Changes to a minibinder against a penicillin-binding protein

The target is a penicillin-binding transpeptidase domain-containing protein from Enterobacteriaceae.

Target sequence: LDGGIRISATEQISFLRKLYHNKLHVSERSQRIVKQAMLTEANGDYIIRAKTGYSTRIEPKIGWWVGWVELDDNVWFFAMNMDMPTSDCLGLRQAITKEVLKQEKIIP

Starting binder sequence: MSITLVIIQPDDDDDDDDDERKGRIIQYIVRLPPDGGSGTVRIKRGERASPPLLKLVEKIMKIAEKLARKAQ

In silico complex, binder last:
Amino acid sequence: LDGGIRISATEQISFLRKLYHNKLHVSERSQRIVKQAMLTEANGDYIIRAKTGYSTRIEPKIGWWVGWVELDDNVWFFAMNMDMPTSDCLGLRQAITKEVLKQEKIIP
Amino acid sequence: MSITLVIIQPDDDDDDDDDERKGRIIQYIVRLPPDGGSGTVRIKRGERASPPLLKLVEKIMKIAEKLARKAQ
């Protein structure tokens, strides 16, 4: 899907909401397996399930991180993308996203 | 440099609505010129005021500056 660059953050969140609720046109088992593989961080405060991406075929190179945060009985879906001039910046996908989540009081 | 981040909390009664943009939406769009000059930040929120815009812009610009230096 070269459209990783061409899919808006809002469209990615739409897909994620369907996956969260097992509403994609694949088996429920397959969706649960994907969500298990998405597990990125779990602690006593929250769980993050997410997927990274790095599109380098066309300039500008784009990094992205899409997923959700589970905290208490709430879920917050997120999708981010950013220019990625060098792979040394890949960690900033998560760092920027988590800092905004903190500023918005979604995570501690 | 360009950063886009969208965060959505679905409505309480949104059990299978795949028309998705219903709910509380927080959207950050940051555009910075290559030389680190002034940038723009757009924030769209559904029902609530967010933290003061200036502090958030400063924090995002700090992160973007780190990105630009690492690209050197």
């Amino acid at each position: 899907l070269d459209g990783g660059i061409r899919i808006s953050a809002t469209e990615q969140i739409s897909f994620l909401r369907k996956l969260y609720h097992n509403k994609l046109h694949v088996s429920e088992r397959s969706q649960r397996i994907v969500k298990q593989a998405m597990l990125t961080e779990a602690n006593g405060d929250y769980i993050i399930r997410a997927k990274t991406g790095y599109s380098t075929r066309i300039e500008p190179k784009i990094g992205w991180w899409v997923g959700w945060v589970e905290l208490d009985d709430n879920v917050w879906f997120f999708a981010m993308n950013m220019d990625m001039p060098t792979s040394d910046c890949l960690g900033l996908r998560q760092a920027i996203t988590k800092e905004v989540l903190k500023q918005e009081k979604i995570i501690p | 440099m360009s950063i886009t981040l969208v965060i959505i909390q679905p409505d309480d009664d949104d059990d299978d609505d795949d028309d998705e943009r219903k709910g509380r939406i927080i959207q950050y769009i940051v555009r910075l010129p290559p030389d680190g000059g002034s940038g723009t930040v757009r924030i769209k929120r559904g029902e609530r005021a967010s933290p003061p815009l200036l502090k958030l812009v400063e924090k995002i610009m700090k992160i973007a500056e780190k990105l630009a230096r690492k690209a050197q």

All structures and binding effects here, however plausible, are computed predictions rather than measurements.

1. Binder Ile7, in the first strand, rests against target Trp76 and Ile106, while helical Lys70 grazes target Thr86, Asp88 and Cys89. Would I7T/K70Y mature affinity? No, predicted affinity erodes, and the starting binder remains the working design. No reliable pose emerges; threonine may be too small and polar for that hydrophobic patch, though K70Y could contribute.

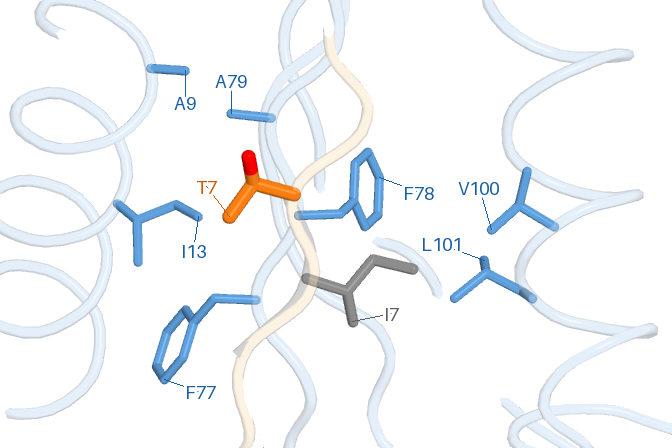
I7T near target Phe78 and Val100, with the old side chain gray, the new one orange and target residues blue. These views use one predicted model apiece and draw its polar contacts as dashes; the description keeps to bonds found in a majority of the models.

2. In the binder's loops, Ser2 hydrogen-bonds through its backbone to target Asp83, and Asp14 has no steady partner. Is binding enhanced by S2A/D14N? No, predicted binding is essentially unaltered, so neither change is kept. Ala2 retains the bonds, which presumably need no hydroxyl, and Asn14 only brushes target Arg17 and His21.

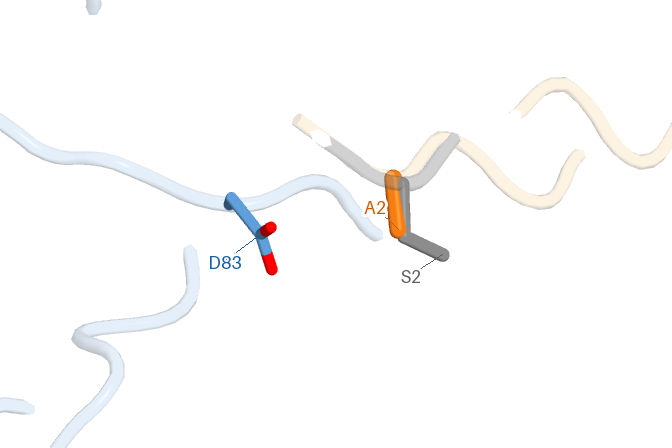
S2A beside target Asp83.

3. Binder Tyr28, in the second strand, contacts target Val100 and hydrogen-bonds to Glu104; helical Leu67 meets target Met82, Cys89 and Leu92. Would Y28D/L67I be a stronger or a weaker candidate? Weaker, the prediction suggests, and it is dropped. Its placement is uncertain, but replacing an aromatic ring with a negative charge beside target Glu104 is a plausible cause.

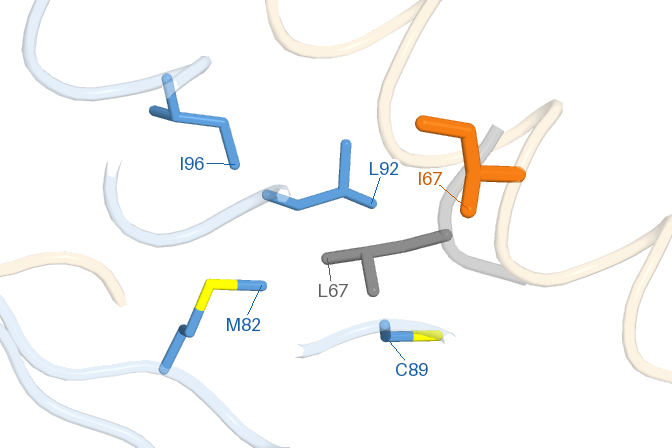
L67I laid onto the earlier pose, near target Met82, Cys89 and Leu92.

4. Would D14K/L67G, which alters the binder's unengaged Asp14 and strips away the leucine facing target Met82, Cys89 and Leu92, mature affinity? No, modelled affinity stays flat, and the working design stands. Lys14 finds no partner, and in a shifted pose Gly67 skims target Thr86 while binder Leu56 reaches target Glu99. Leu67 appears dispensable.

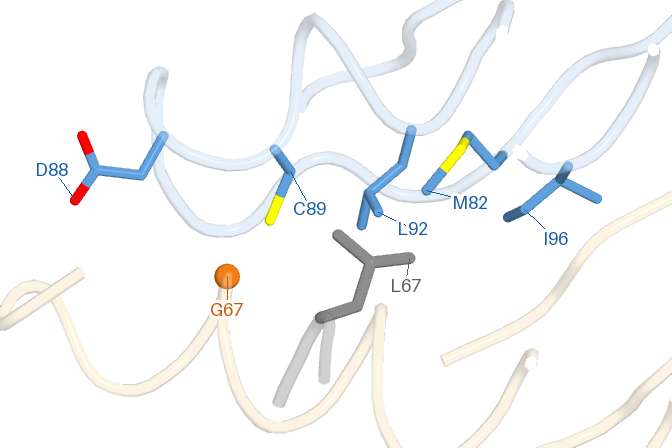
L67G with target Met82, Cys89 and Leu92.

5. Binder Thr4 and Val6 pair their backbones with target Asn81 and Ala79, and the valine also touches target Ala9 and Ile13. Does T4S/V6E enhance binding? No, predicted binding is diminished, and the pair is discarded. There is no dependable pose. Burying glutamate against a hydrophobic helix face is probably costly, and both changes remove strand-favoring branched side chains.

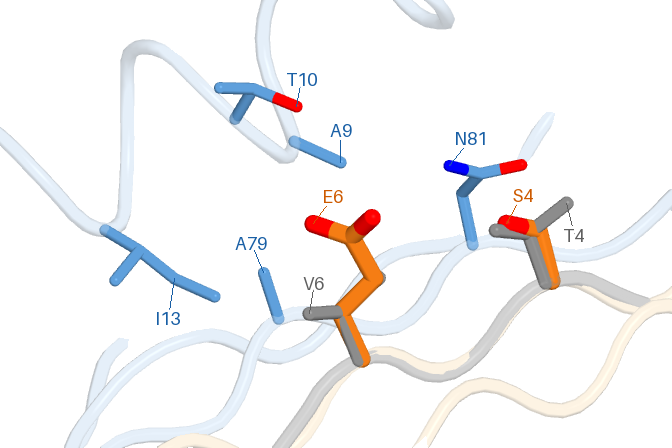
T4S/V6E near target Ala9, Ile13, Ala79 and Asn81.

6. Binder Pro10, just past the first strand, leans on target Phe77; loop residue Asp16 has no lasting contact. Is P10L/D16Q stronger or weaker? Neither; it is predicted to be equivalent and is not adopted. Gln16 stays free, while Leu10 touches target Tyr20, Val75 and Phe77 and bonds to Val75's backbone. These added contacts bring no evident benefit.

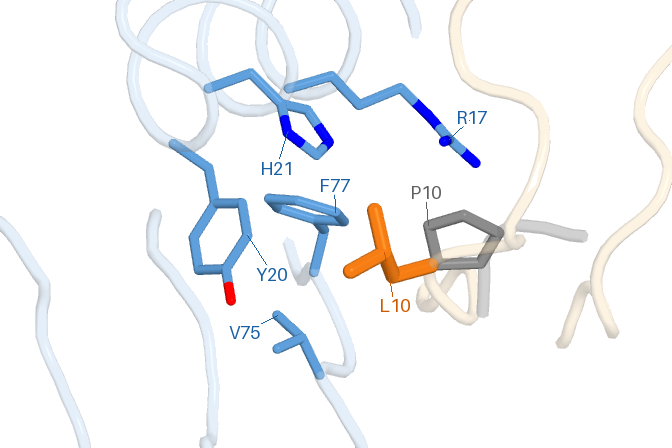
P10L among target Tyr20, Val75 and Phe77.

7. Would P10M/E20D, replacing that proline on target Phe77 and an unengaged binder loop glutamate, mature affinity? No, computed affinity is level, and nothing carries forward. Met10 makes the same contacts as leucine did, and Asp20 makes none. Perhaps the extra packing only offsets the loss of proline's rigidity.

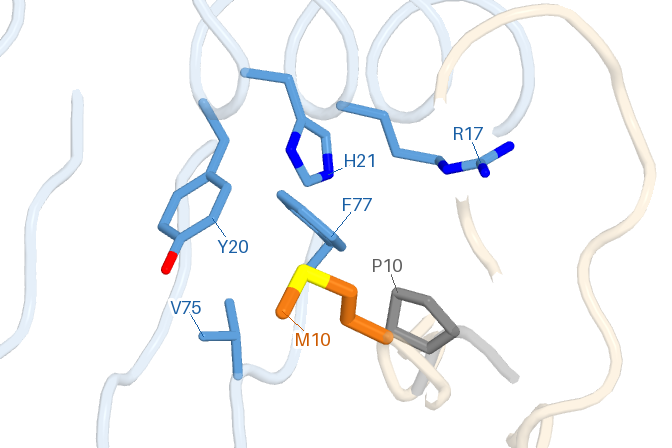
P10M among target Tyr20, Val75 and Phe77.

8. Binder loop residue Arg21 lacks a steady partner, whereas Leu67 lies against target Met82, Cys89 and Leu92. Is binding enhanced by R21Y/L67M? No, the prediction hardly moves, and the working design stays. Tyr21 is unengaged and Met67 keeps target Cys89 and Leu92, again suggesting a tolerant position.

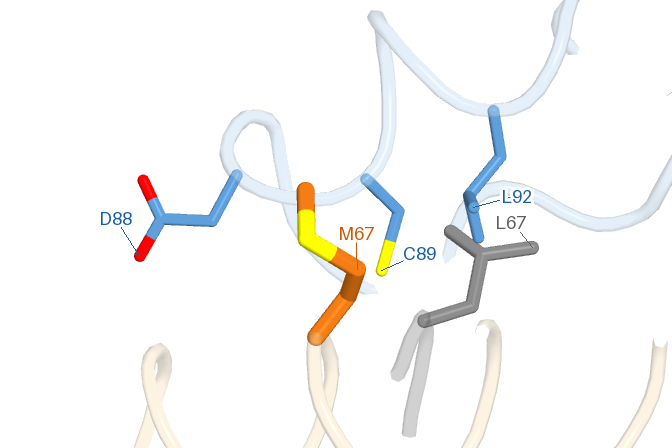
L67M near target Cys89 and Leu92, with the old binder laid onto the new pose.

9. Neither Asp16 nor Glu20 in the binder's acidic loop holds the target steadily. Would D16N/E20R be stronger or weaker? Neither, by prediction, so it is set aside. Although binder Arg24 gains a salt bridge to target Glu104, both new side chains remain unengaged, which may be why their charge matters little.

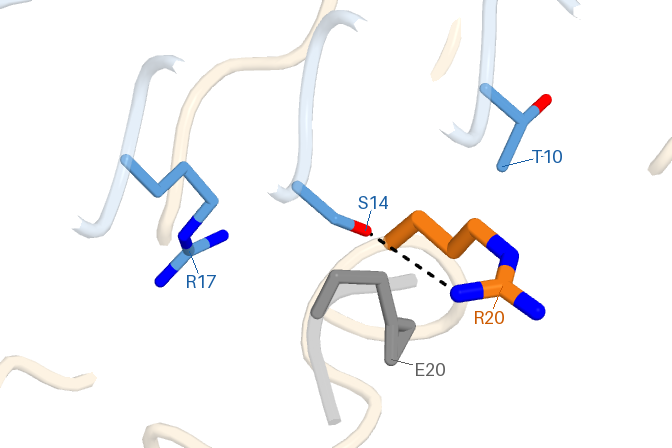
E20R with target Thr10, Ser14 and Arg17.

10. In the binder's strands, Leu5 nestles among target Met80, Thr97 and Val100, and Ile26 touches target Glu104. Would L5F/I26A mature affinity? No, it erodes predicted affinity and is rejected. No trustworthy pose results. Phenylalanine may crowd the leucine's site, alanine may leave a gap, or both.

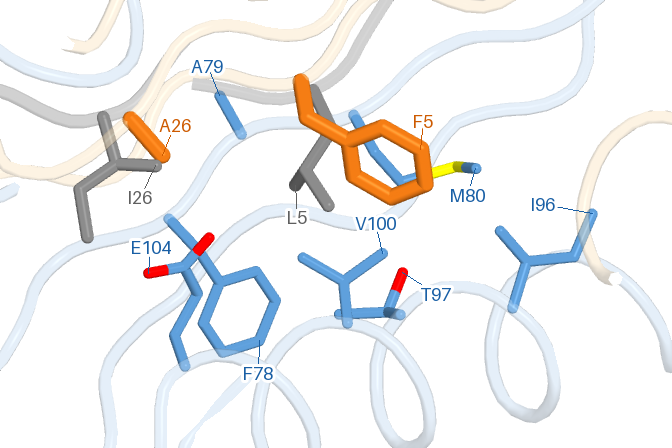
L5F/I26A near target Met80, Thr97, Val100 and Glu104.

11. Binder Ser50 sits in a loop without steady target contact, and helical Ile63 presses on target Ile96. Does S50Q/I63L enhance binding? No, modelled binding is much the same, and neither change stays. Gln50 is free and Leu63 merely grazes target Leu92 and Ala95, so the original contact seems to contribute little.

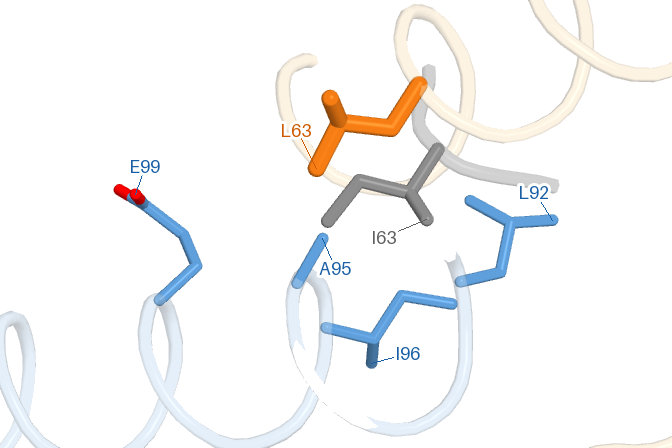
I63L near target Leu92, Ala95 and Ile96.

12. Would I7L/S50D, reshaping the binder side chain on target Trp76 and Ile106 and charging the free position 50, be stronger or weaker? Stronger, the prediction says, and it becomes the working design. Leu7 contacts target Trp76 and Phe78, and binder Arg24 and Ile26 also settle on that tryptophan. Since Asp50 makes no contact, a better hydrophobic fit is the likelier reason, though neither change is tested alone.

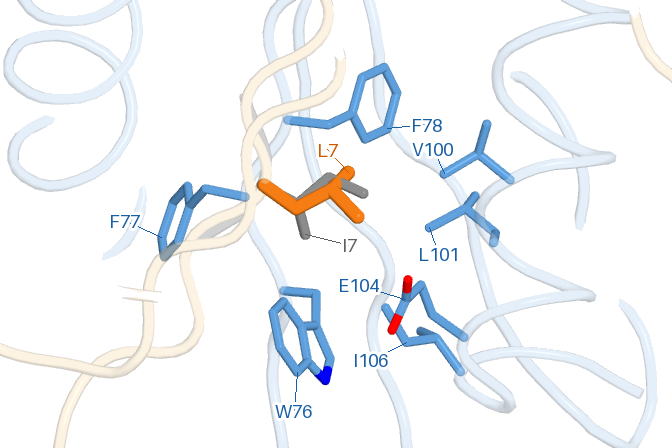
I7L with target Trp76, Phe78 and Ile106.

13. Binder loop residues Asp17 and Leu53 have no stable hold on the target. Would D17P/L53S mature affinity? Yes, predicted affinity rises greatly, and both changes are kept. Pro17 lies against target Arg17 and Lys18 and makes a backbone hydrogen bond to target Ser14; Ser53 stays free. Binder Asp16 and Glu20 gain hydrogen bonds to target Arg17 and Thr10, respectively. Proline may stiffen the loop into a shape suiting this helix, although L53S could contribute.

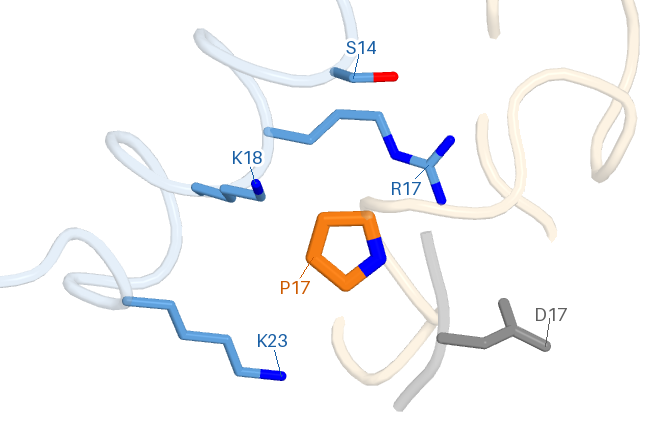
D17P near target Ser14, Arg17 and Lys18, with the old binder laid onto the new pose.

14. Binder Leu5 meets target Met80, Thr97 and Val100, while Gln9, on the same strand, touches target Trp76. Is binding enhanced by L5V/Q9N? No, computed binding is diminished, and the candidate is dropped. Asn9 retains the tryptophan and hydrogen-bonds to target Asn74 and Val75, but Val5 loses target Thr97. The shorter valine probably underfills its site.

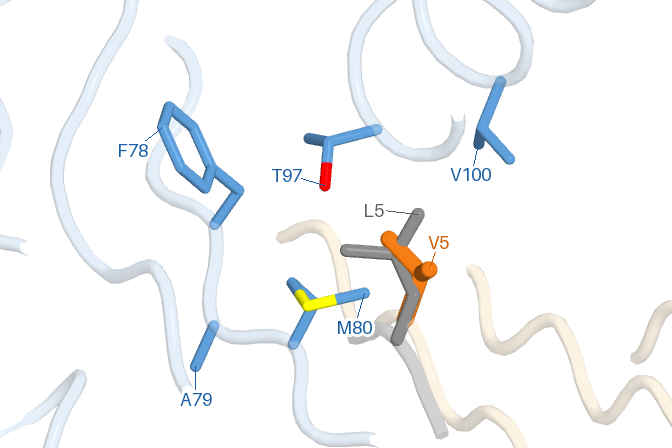
L5V with target Met80, Thr97 and Val100.

15. Would L5V/A64E, shortening that same leucine and replacing a binder helix alanine that skims target Leu92, be stronger or weaker? Far weaker in the prediction, so the working design holds. Val5 again misses target Thr97, Glu64 finds no partner, and binder Ile60 leaves target Ile96. Glutamate may unsettle the helix's packing, compounding the strand's poorer fit.

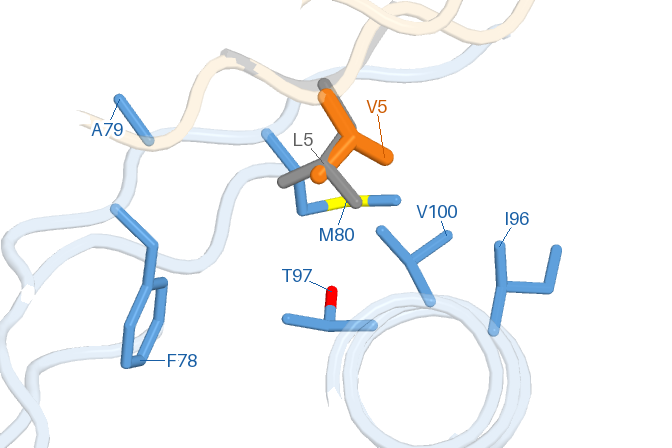
L5V near target Met80, Ile96, Thr97 and Val100.

16. Binder Ser2 makes backbone bonds to target Asp83, and second-strand Gln27 has no steady contact. Would S2P/Q27E mature affinity? Yes, predicted affinity improves, and both changes join the working design. Pro2 gives up those bonds and only brushes target Asn81 and Met82, Glu27 is unengaged, and binder Glu20 gains contact with target Glu11. The contacts do not explain the gain.

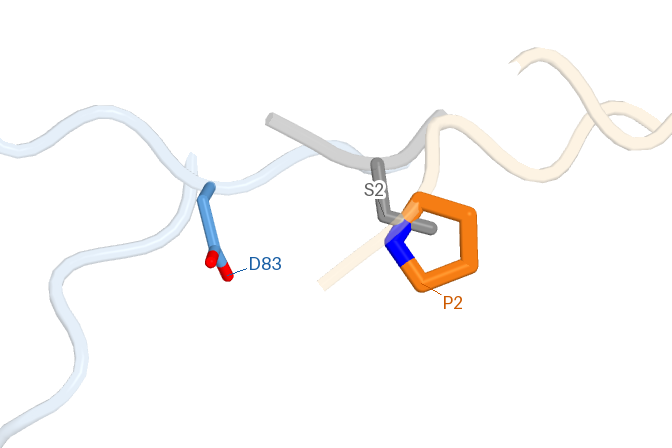
S2P beside target Asp83.

17. Binder Leu7 rests on target Trp76 and Phe78, and helical Lys59 forms a salt bridge with target Glu99. Does L7I/K59E enhance binding? No, predicted binding falls, and neither change is retained. Glu59 now faces a like charge, and the strand slips, placing Ile7 at target Ala9, Ile13 and Ala79. Repulsion and lost aromatic packing may both matter; isoleucine alone hardly explains the slip, since the starting binder has it too.

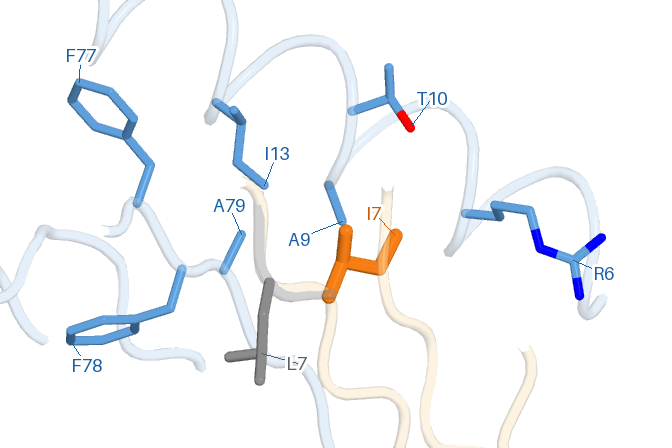
L7I with target Ala9, Ile13 and Ala79.

18. Binder Arg45, in the third strand, pairs its charge with target Glu104, while helical Ile60 lightly touches target Ile96 and Glu99. Is R45Q/I60V stronger or weaker? Much weaker, as modelled, and it is discarded. Gln45 offers that first glutamate only a hydrogen bond, and Val60 has no steady contact. Losing the salt bridge is a likely cause, possibly alongside looser helix packing.

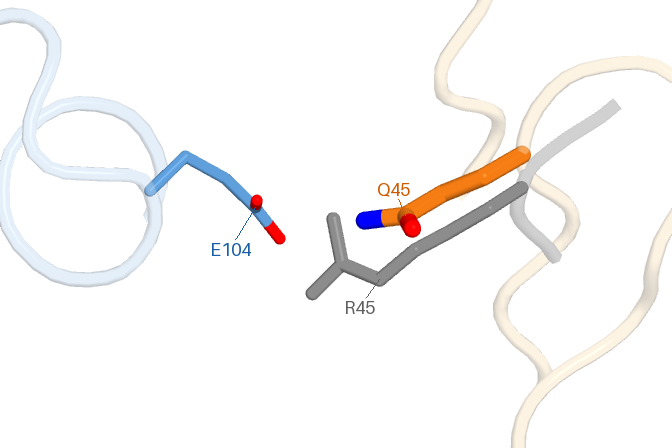
R45Q beside target Glu104.

19. Binder Pro17 engages target Ser14, Arg17 and Lys18, and binder Ile26 contacts target Trp76 and Glu104. Would P17Q/I26W mature affinity? No, predicted affinity erodes sharply, leaving the working design in place. Without a credible pose the reasons are tentative: glutamine may relax the loop, and tryptophan may be too bulky.

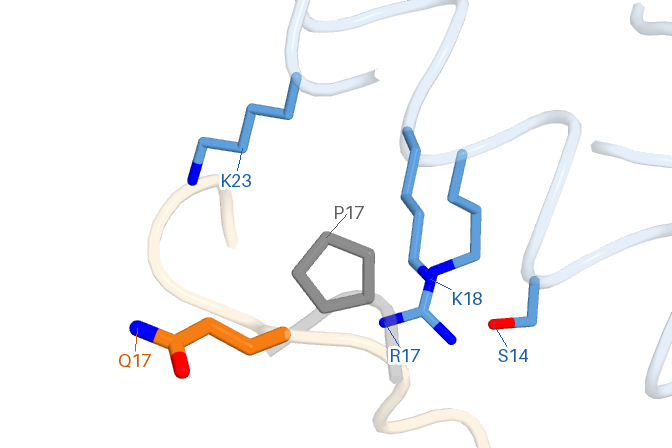
P17Q laid onto the earlier pose, near target Ser14, Arg17 and Lys18.

The best design overall is candidate 16, carrying S2P/I7L/D17P/Q27E/S50D/L53S. It is predicted to bind far better than the start, with a confidently modelled interface.

Final sequence: MPITLVLIQPDDDDDDPDDERKGRIIEYIVRLPPDGGSGTVRIKRGERADPPSLKLVEKIMKIAEKLARKAQ

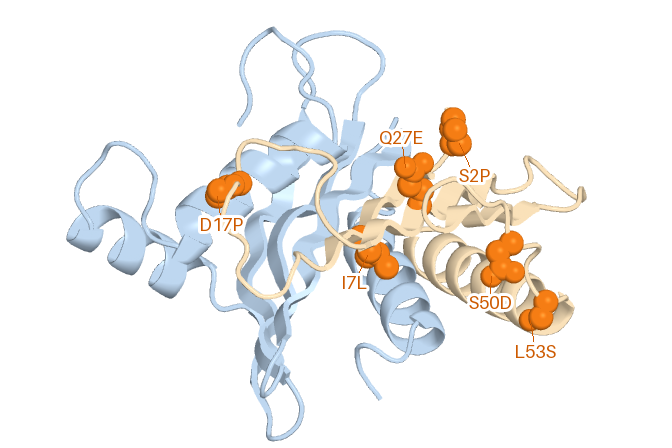
The final complex, with the target pale blue, the binder pale orange and side chains that differ from the start as orange spheres.

What, then, does this target want? The predictions favor a binder strand whose positions 4, 6 and 8 pair with the backbone of target Asn81, Ala79 and Phe77. Its side chains are best hydrophobic and closely sized: Leu5 for target Met80, Thr97 and Val100, Val6 for target Ala9 and Ile13, and Leu7 for target Trp76 and Phe78. They also favor binder Pro17 against the helix bearing target Arg17, binder Ile26 and Tyr28 around target Glu104, and positive charges at binder positions 45 and 59 facing target Glu104 and Glu99.

Binder positions 10, 63 and 67 appear tolerant. Because changes come in pairs, individual blame is inferred, but the predictions argue against polar side chains at 6 and 7, resizing 5 or 26, removing Pro17 or Arg45, and placing acids at 28, 59 or 64.